Interviewer: The target is a DUF1330 domain-containing protein from Pseudovibrio: MPKAYWVARVNIKDPDIYRFYMEAAPSVLRKHTGRILARGDKAEQLEGQEYHRHVIVEFDSMEDALNCYHSPEYQTAREFRNGIADVETVIVEGVD

The starting nanobody, numbered sequentially along its chain, is: DVQLQASGGGSVQAGGSLRLSCVASQNIFAFSFVGWYRQVPGSQRERVALIVLQYTLYAGSVEGRFTISRDNAKNSIYLQMNNLKPEDSAVYYCRAFGSSDYWGQGTQVTVSS

Computed backbone of the complex, before any changes:
Amino acid sequence: MPKAYWVARVNIKDPDIYRFYMEAAPSVLRKHTGRILARGDKAEQLEGQEYHRHVIVEFDSMEDALNCYHSPEYQTAREFRNGIADVETVIVEGVD
Amino acid sequence: DVQLQASGGGSVQAGGSLRLSCVASQNIFAFSFVGWYRQVPGSQRERVALIVLQYTLYAGSVEGRFTISRDNAKNSIYLQMNNLKPEDSAVYYCRAFGSSDYWGQGTQVTVSS
Repeated sequence: MPKAYWVARVNIKDPDIYRFYMEAAPSVLRKHTGRILARGDKAEQLEGQEYHRHVIVEFDSMEDALNCYHSPEYQTAREFRNGIADVETVIVEGVD
Repeated sequence: DVQLQASGGGSVQAGGSLRLSCVASQNIFAFSFVGWYRQVPGSQRERVALIVLQYTLYAGSVEGRFTISRDNAKNSIYLQMNNLKPEDSAVYYCRAFGSSDYWGQGTQVTVSS
């Protein structure tokens, strides 16, 4: 069964509020088989729109990643970043 | 449309107290963030106190002196301001935001030494 990768790019408008998301989200990811592979601000922007923060999370399957995103627990955590961060998130199936 | 009506401003001597009120025309619980900002002429509005779901945030300059609260039955939020200083003088605005963004018209607070 292929892994799945949750790739997020974030520009934070209010870091003090965004901390509540950063405190709440990791445990929800782990409950749904998520493992953080990359996270943070040390990145090299090569092309396209610039984002300050990047996160890559590996899940055991596409179903696990989607269940995580749509879970009540994740949607509650997401409220902490609503309107105070620009976030682009995609879930992509891994290769064999 | 959501309308926010801020009140309770006025003039007070340094060390005094004021309580600001903000009444919303609709359920203020529908917003992820509700709270108070302030602005002096020539500056950007700055966050003073905010309710973030079950948490509160305060600007460092007001922590320990100001308390934000809400009254669900009255669809209102409040800012209790104690031990006021001249640098607290500003127009205070209530704000409710998240997926939408609404501001009150503001109430003037003037603190004299």

Designer: Every structure and outcome here comes from computational prediction, not from an assay.

Interviewer: How would you categorise the nanobody changes Tyr55 to Asn in CDR2, with Gly98 to Lys and Ser99 to Gly in CDR3?

Designer: As affinity-reducing, by prediction. Tyr55 lies against the target's Phe20 and Phe80, while Gly98 and Ser99 graze its Asn82 loop. The variant has no reliable pose. Losing aromatic packing may matter, but the changes cannot be separated.

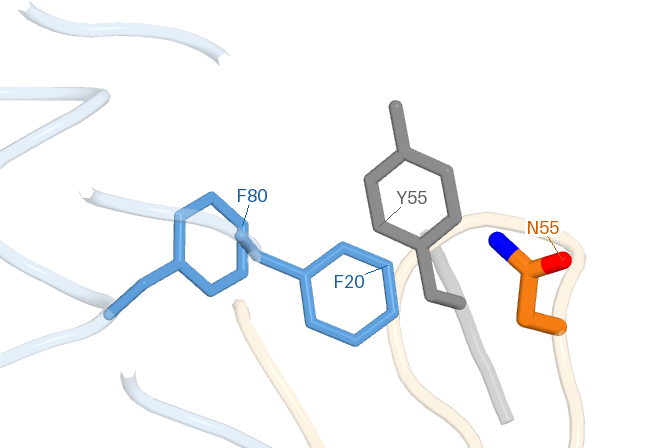
Tyr55 to Asn beside the target's Phe20 and Phe80, with the old side chain gray, the new one orange and target residues blue. Only one of the repeated predictions is pictured each time, with dashes for its possible hydrogen bonds; only those that persist from model to model count as bonds in the text.

Interviewer: Does Phe29 to Ser, in CDR1, damage the interface?

Designer: No, it likely benefits binding, and this design becomes the parent. Neither residue holds a steady target contact. The binder's Phe97 gains packing against the target's Ile17, but the contacts leave the cause unclear.

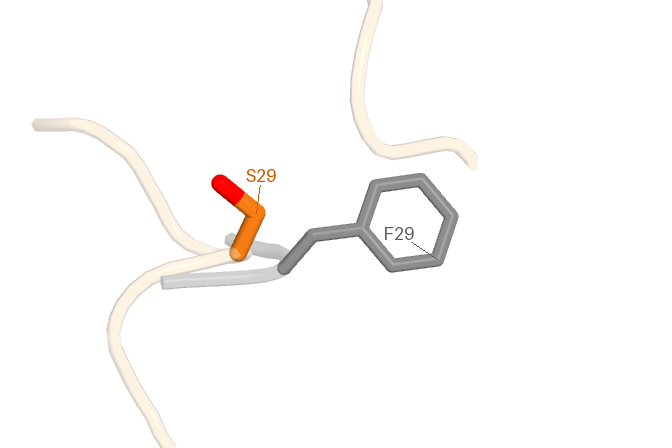
Phe29 to Ser, with no target residue close enough to draw.

Interviewer: Would Phe33 to Arg, also in CDR1, bind less well than the parent?

Designer: Yes, it is predicted to bind far less well. Phe33 sits against the target's Ile17, Phe80 and Ile84, and with arginine no convincing pose emerges. That hydrophobic patch probably offers a charged group little compensation for leaving water.

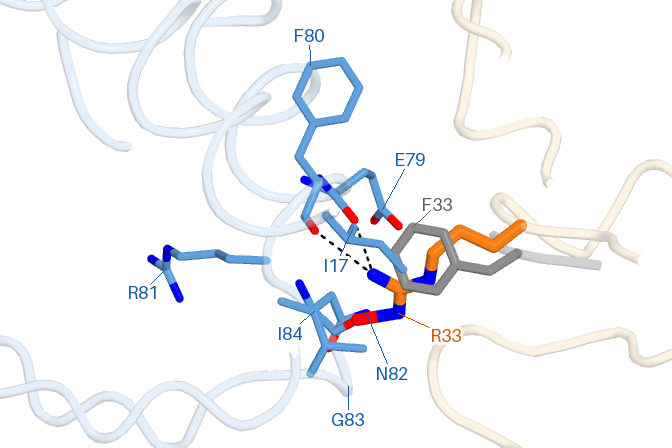
Phe33 to Arg among target residues including Ile17, Phe80 and Ile84.

Interviewer: Is Phe33 to Tyr worse at binding than the parent?

Designer: Yes, far worse in the prediction, with no dependable pose. Tyrosine keeps the ring and adds only a hydroxyl, so I infer that the same patch lacks room or a partner for a polar tip.

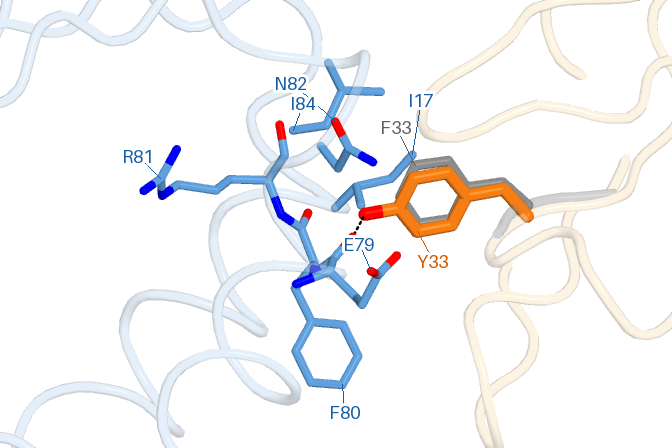
Phe33 to Tyr near the target's Ile17, Phe80 and Ile84.

Interviewer: Would Tyr55 to Glu disrupt binding?

Designer: Yes, predicted binding weakens and the pose becomes uncertain. Glutamate removes the ring that covers the target's Phe20 and Phe80, and in this setting nothing appears to make up for it.

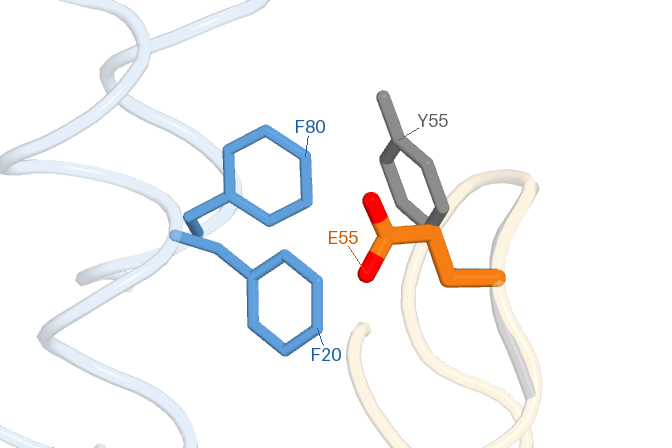
Tyr55 to Glu, laid onto the parent's pose beside the target's Phe20 and Phe80.

Interviewer: How would you categorise Ser32 to Ala in CDR1, combined with Phe33 to Tyr and Ser99 to Ala?

Designer: As strongly affinity-reducing in the model, which cannot place the binder with confidence. The parent's serines only brush the target, around Glu79, Asn82 and Gly83. Tyr33 alone already causes a large loss, so this says little about either alanine.

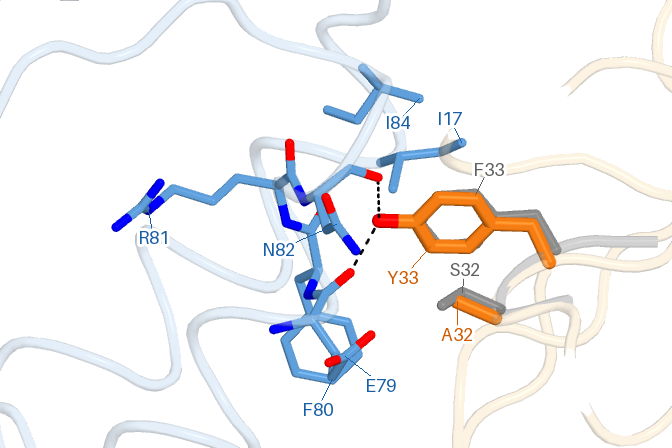
Phe33 to Tyr and Ser32 to Ala near the target's Ile17, Glu79 and Phe80.

Interviewer: Do Ser32 to Val, Phe33 to Tyr and, in CDR2, Val52 to Ile together damage the interface?

Designer: Yes, binding likely suffers badly. The parent's Val52 meets the target's Ile17, Phe20 and Phe80, but the variant finds no settled pose. Again, Tyr33 could mask whatever the other changes do.

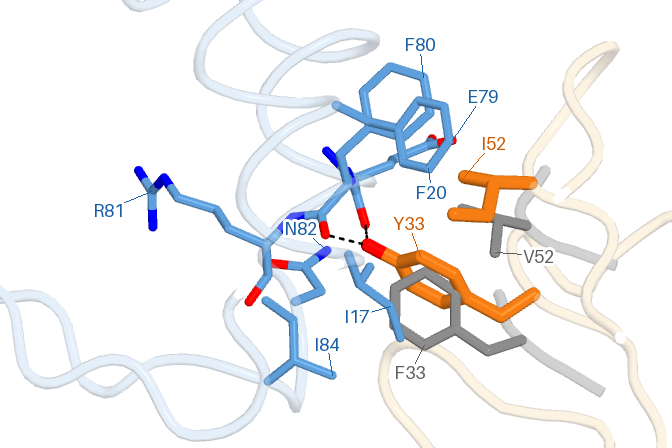
Phe33 to Tyr and Val52 to Ile near the target's Ile17, Phe20 and Phe80.

Interviewer: Would Tyr55 to Glu and Thr56 to Ile in CDR2, with Phe97 to Val in CDR3, bind less well than the parent?

Designer: No, the combination is predicted to bind better, and it becomes the parent. The pose shifts. Glu55 forms a salt bridge with the target's Arg19 and still lies against Phe20. Position 56 has no steady contact either way. Val97 gives up the ring's packing on the target's Ile17 and Ile84, and just grazes Glu79 and Asn82.

Elsewhere, the binder's Ser32 gains a hydrogen bond to Glu79 and contact with Phe80, and its Leu53 trades Glu79 for Phe20. Its Val52 leaves Ile17, and its Leu57 leaves Phe20. Since Glu55 alone is unfavorable, its partners may permit the shift that brings Arg19 within reach, but no single change earns the credit.

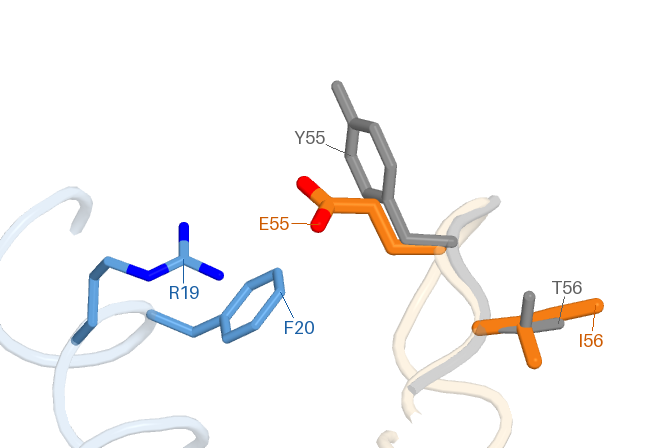
Tyr55 to Glu and Thr56 to Ile near the target's Arg19 and Phe20, with the old binder laid onto the new pose.

Interviewer: On this parent, is Phe33 to Tyr worse at binding?

Designer: Yes, it is computed to be far worse, without a reliable pose. Phe33 still rests on the target's Ile17, Phe80 and Ile84, so the shift apparently makes the hydroxyl no more welcome.

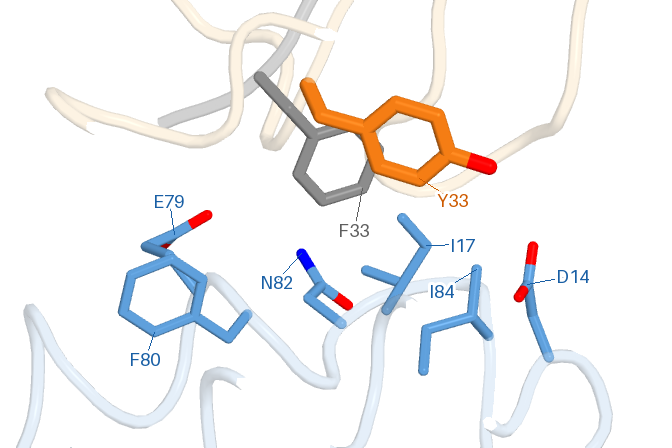
Phe33 to Tyr beside the target's Ile17, Phe80 and Ile84.

Interviewer: Would Ser32 to Ala alone disrupt binding?

Designer: No, it enhances predicted binding and is carried forward. Serine's hydrogen bond to the target's Glu79 disappears, and alanine nestles against Glu79 and Phe80, while the binder's Phe33 loses touch with Ile84. A snug methyl group may be worth more here than a hydrogen bond that competes with water.

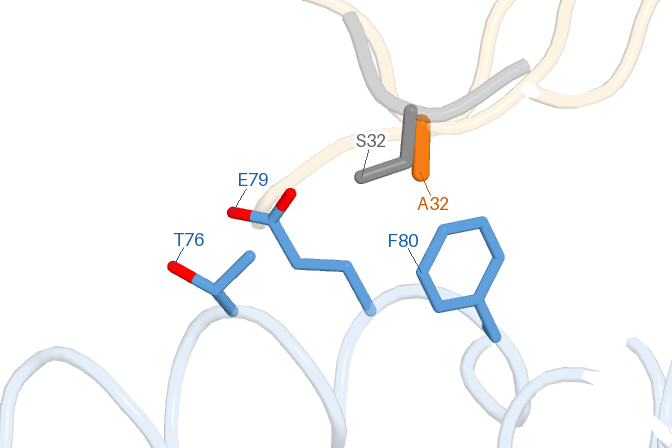
Ser32 to Ala beside the target's Thr76, Glu79 and Phe80.

Interviewer: How would you categorise Val97 to Leu?

Designer: As sharply affinity-reducing, by prediction. Valine now rests on the target's Asn82, and leucine adds Ile84. The binder's Phe33 regains Ile84 too, but loses Phe80, and its Leu57 loses Asp16. The longer side chain may nudge the binder off more valuable contacts in this pose.

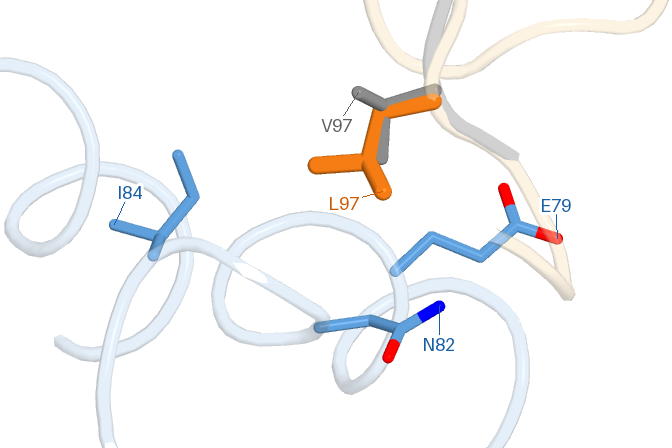
Val97 to Leu near the target's Glu79, Asn82 and Ile84.

Interviewer: Does Leu57 to Asp, in CDR2, damage the interface?

Designer: Yes, binding likely suffers severely, and no trustworthy pose remains. Leu57 lies against the target's Asp16, so aspartate would put like charges together, a plausible source of repulsion.

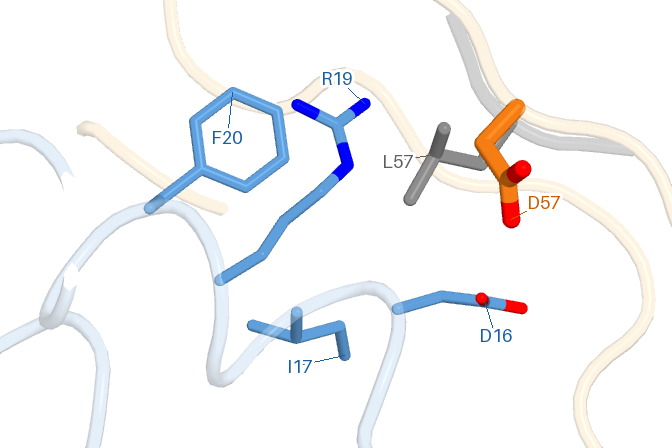
Leu57 to Asp, laid onto the parent's pose near the target's Asp16, Ile17, Arg19 and Phe20.

Interviewer: Would Asp101 to Asn, in CDR3, bind less well than the parent?

Designer: No, about as well by prediction, and the parent stays. Both residues only skim the target's Asn82 and Gly83, so this peripheral charge seems to matter little.

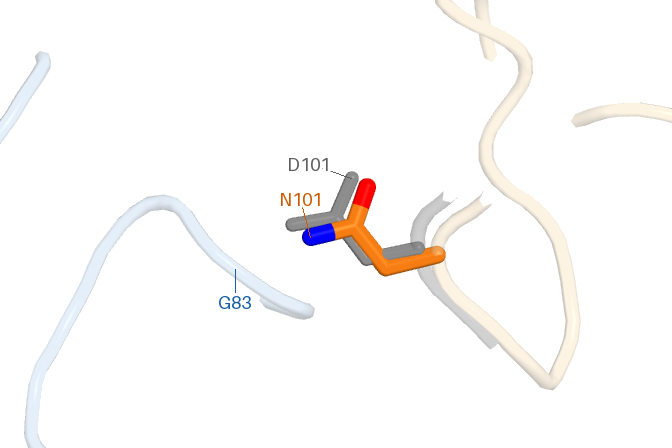
Asp101 to Asn beside the target's Gly83.

Interviewer: Is Val52 to Tyr with Val97 to His worse at binding than the parent?

Designer: Yes, the prediction is far worse, with no credible pose. Val52 fits against the target's Phe20 and Phe80, and Val97 against its Asn82. Larger, more polar rings could crowd either site, and I cannot tell which matters more.

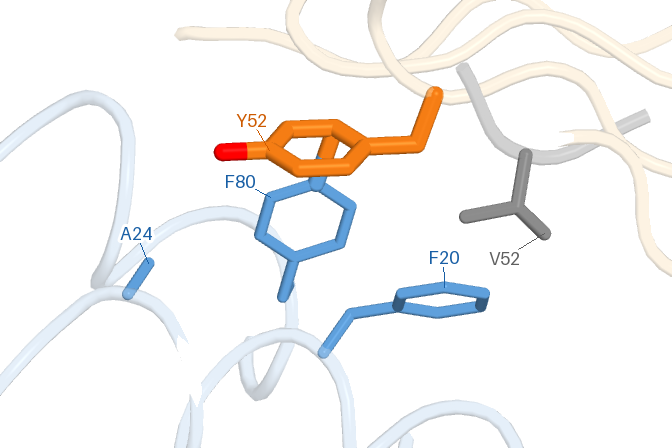
Val52 to Tyr near the target's Phe20, Ala24 and Phe80.

Interviewer: Would Val97 to Pro with Ser99 to Val disrupt binding?

Designer: Yes, predicted binding drops steeply. Pro97 loses valine's contact with the target's Asn82, although Val99 keeps serine's backbone hydrogen bond to that residue and the binder's Phe33 regains Ile84. Proline may distort CDR3, but neither change is isolated.

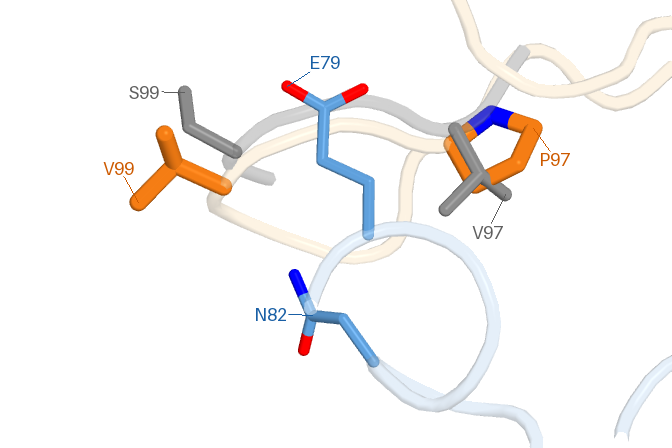
Ser99 to Val and Val97 to Pro near the target's Glu79 and Asn82.

Interviewer: How would you categorise Ala32 to Glu?

Designer: As heavily affinity-reducing in the model, with the pose left unresolved. Alanine fits closely against the target's Glu79 and Phe80. Glutamate probably brings both excess bulk and a charge that Glu79 repels.

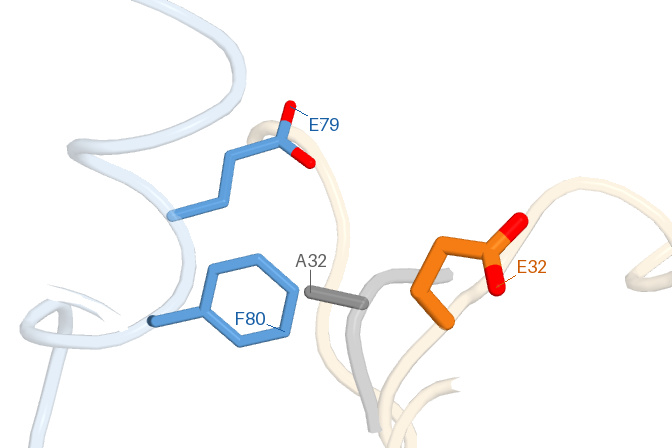
Ala32 to Glu, laid onto the parent's pose beside the target's Glu79 and Phe80.

Interviewer: Does Val52 to Ile with Ser99 to Ala damage the interface?

Designer: No, it likely benefits binding, and both changes are kept. Ile52 holds valine's contacts with the target's Phe20 and Phe80, perhaps filling the space better. Ala99 retains the backbone hydrogen bond to the target's Asn82 and adds one to Glu79, while the binder's Phe33 recovers Ile84. Either change could be responsible. Both appeared earlier alongside Tyr33, which shows how a poor companion can obscure a change.

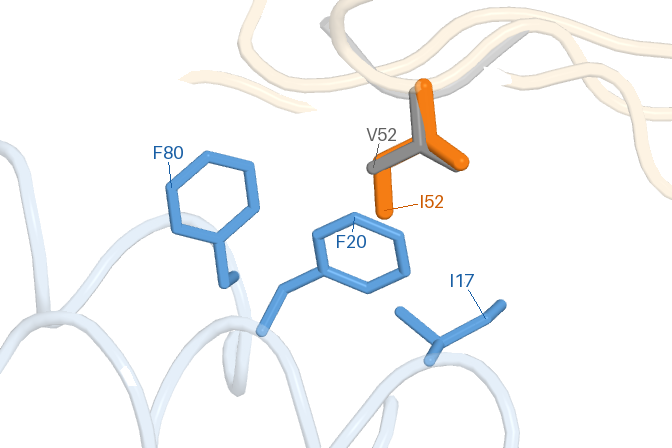
Val52 to Ile near the target's Ile17, Phe20 and Phe80.

Interviewer: Which design is best overall?

Designer: That last one, predicted to bind far better than the start, with a confidently modelled interface. It carries Ser29, Ala32, Ile52, Glu55, Ile56, Val97 and Ala99: DVQLQASGGGSVQAGGSLRLSCVASQNISAFAFVGWYRQVPGSQRERVALIILQEILYAGSVEGRFTISRDNAKNSIYLQMNNLKPEDSAVYYCRAVGASDYWGQGTQVTVSS

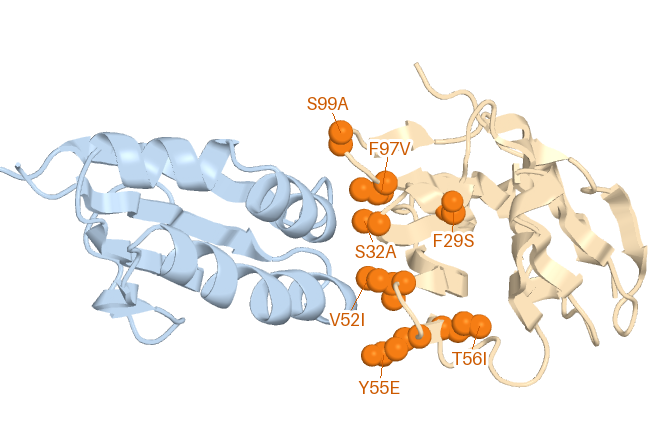
The final complex, with the target pale blue, the binder pale orange and side chains that differ from the start as orange spheres.

Interviewer: What does this target want from a binder?

Designer: The predictions favor nonpolar cover for its Ile17, Phe20, Phe80 and Ile84, supplied by the binder's Phe33, Leu50, Ile52 and Leu53, with a small alanine at 32. Around that core they favor complementary charges: the binder's framework Arg47 pairs with the target's Asp14 and Asp16, and its Glu55 with Arg19, though Glu55 is favored only in combination. CDR3 follows the target's Asn82 loop, with compact Val97 against it and backbone hydrogen bonds involving the binder's Arg95, Gly98 and Ala99.

They disfavor arginine or even tyrosine at binder position 33, acids at 32 or 57 facing the target's own acids, and leucine at 97. Tyr52 with His97, and Pro97 with Val99, are also pairings to avoid.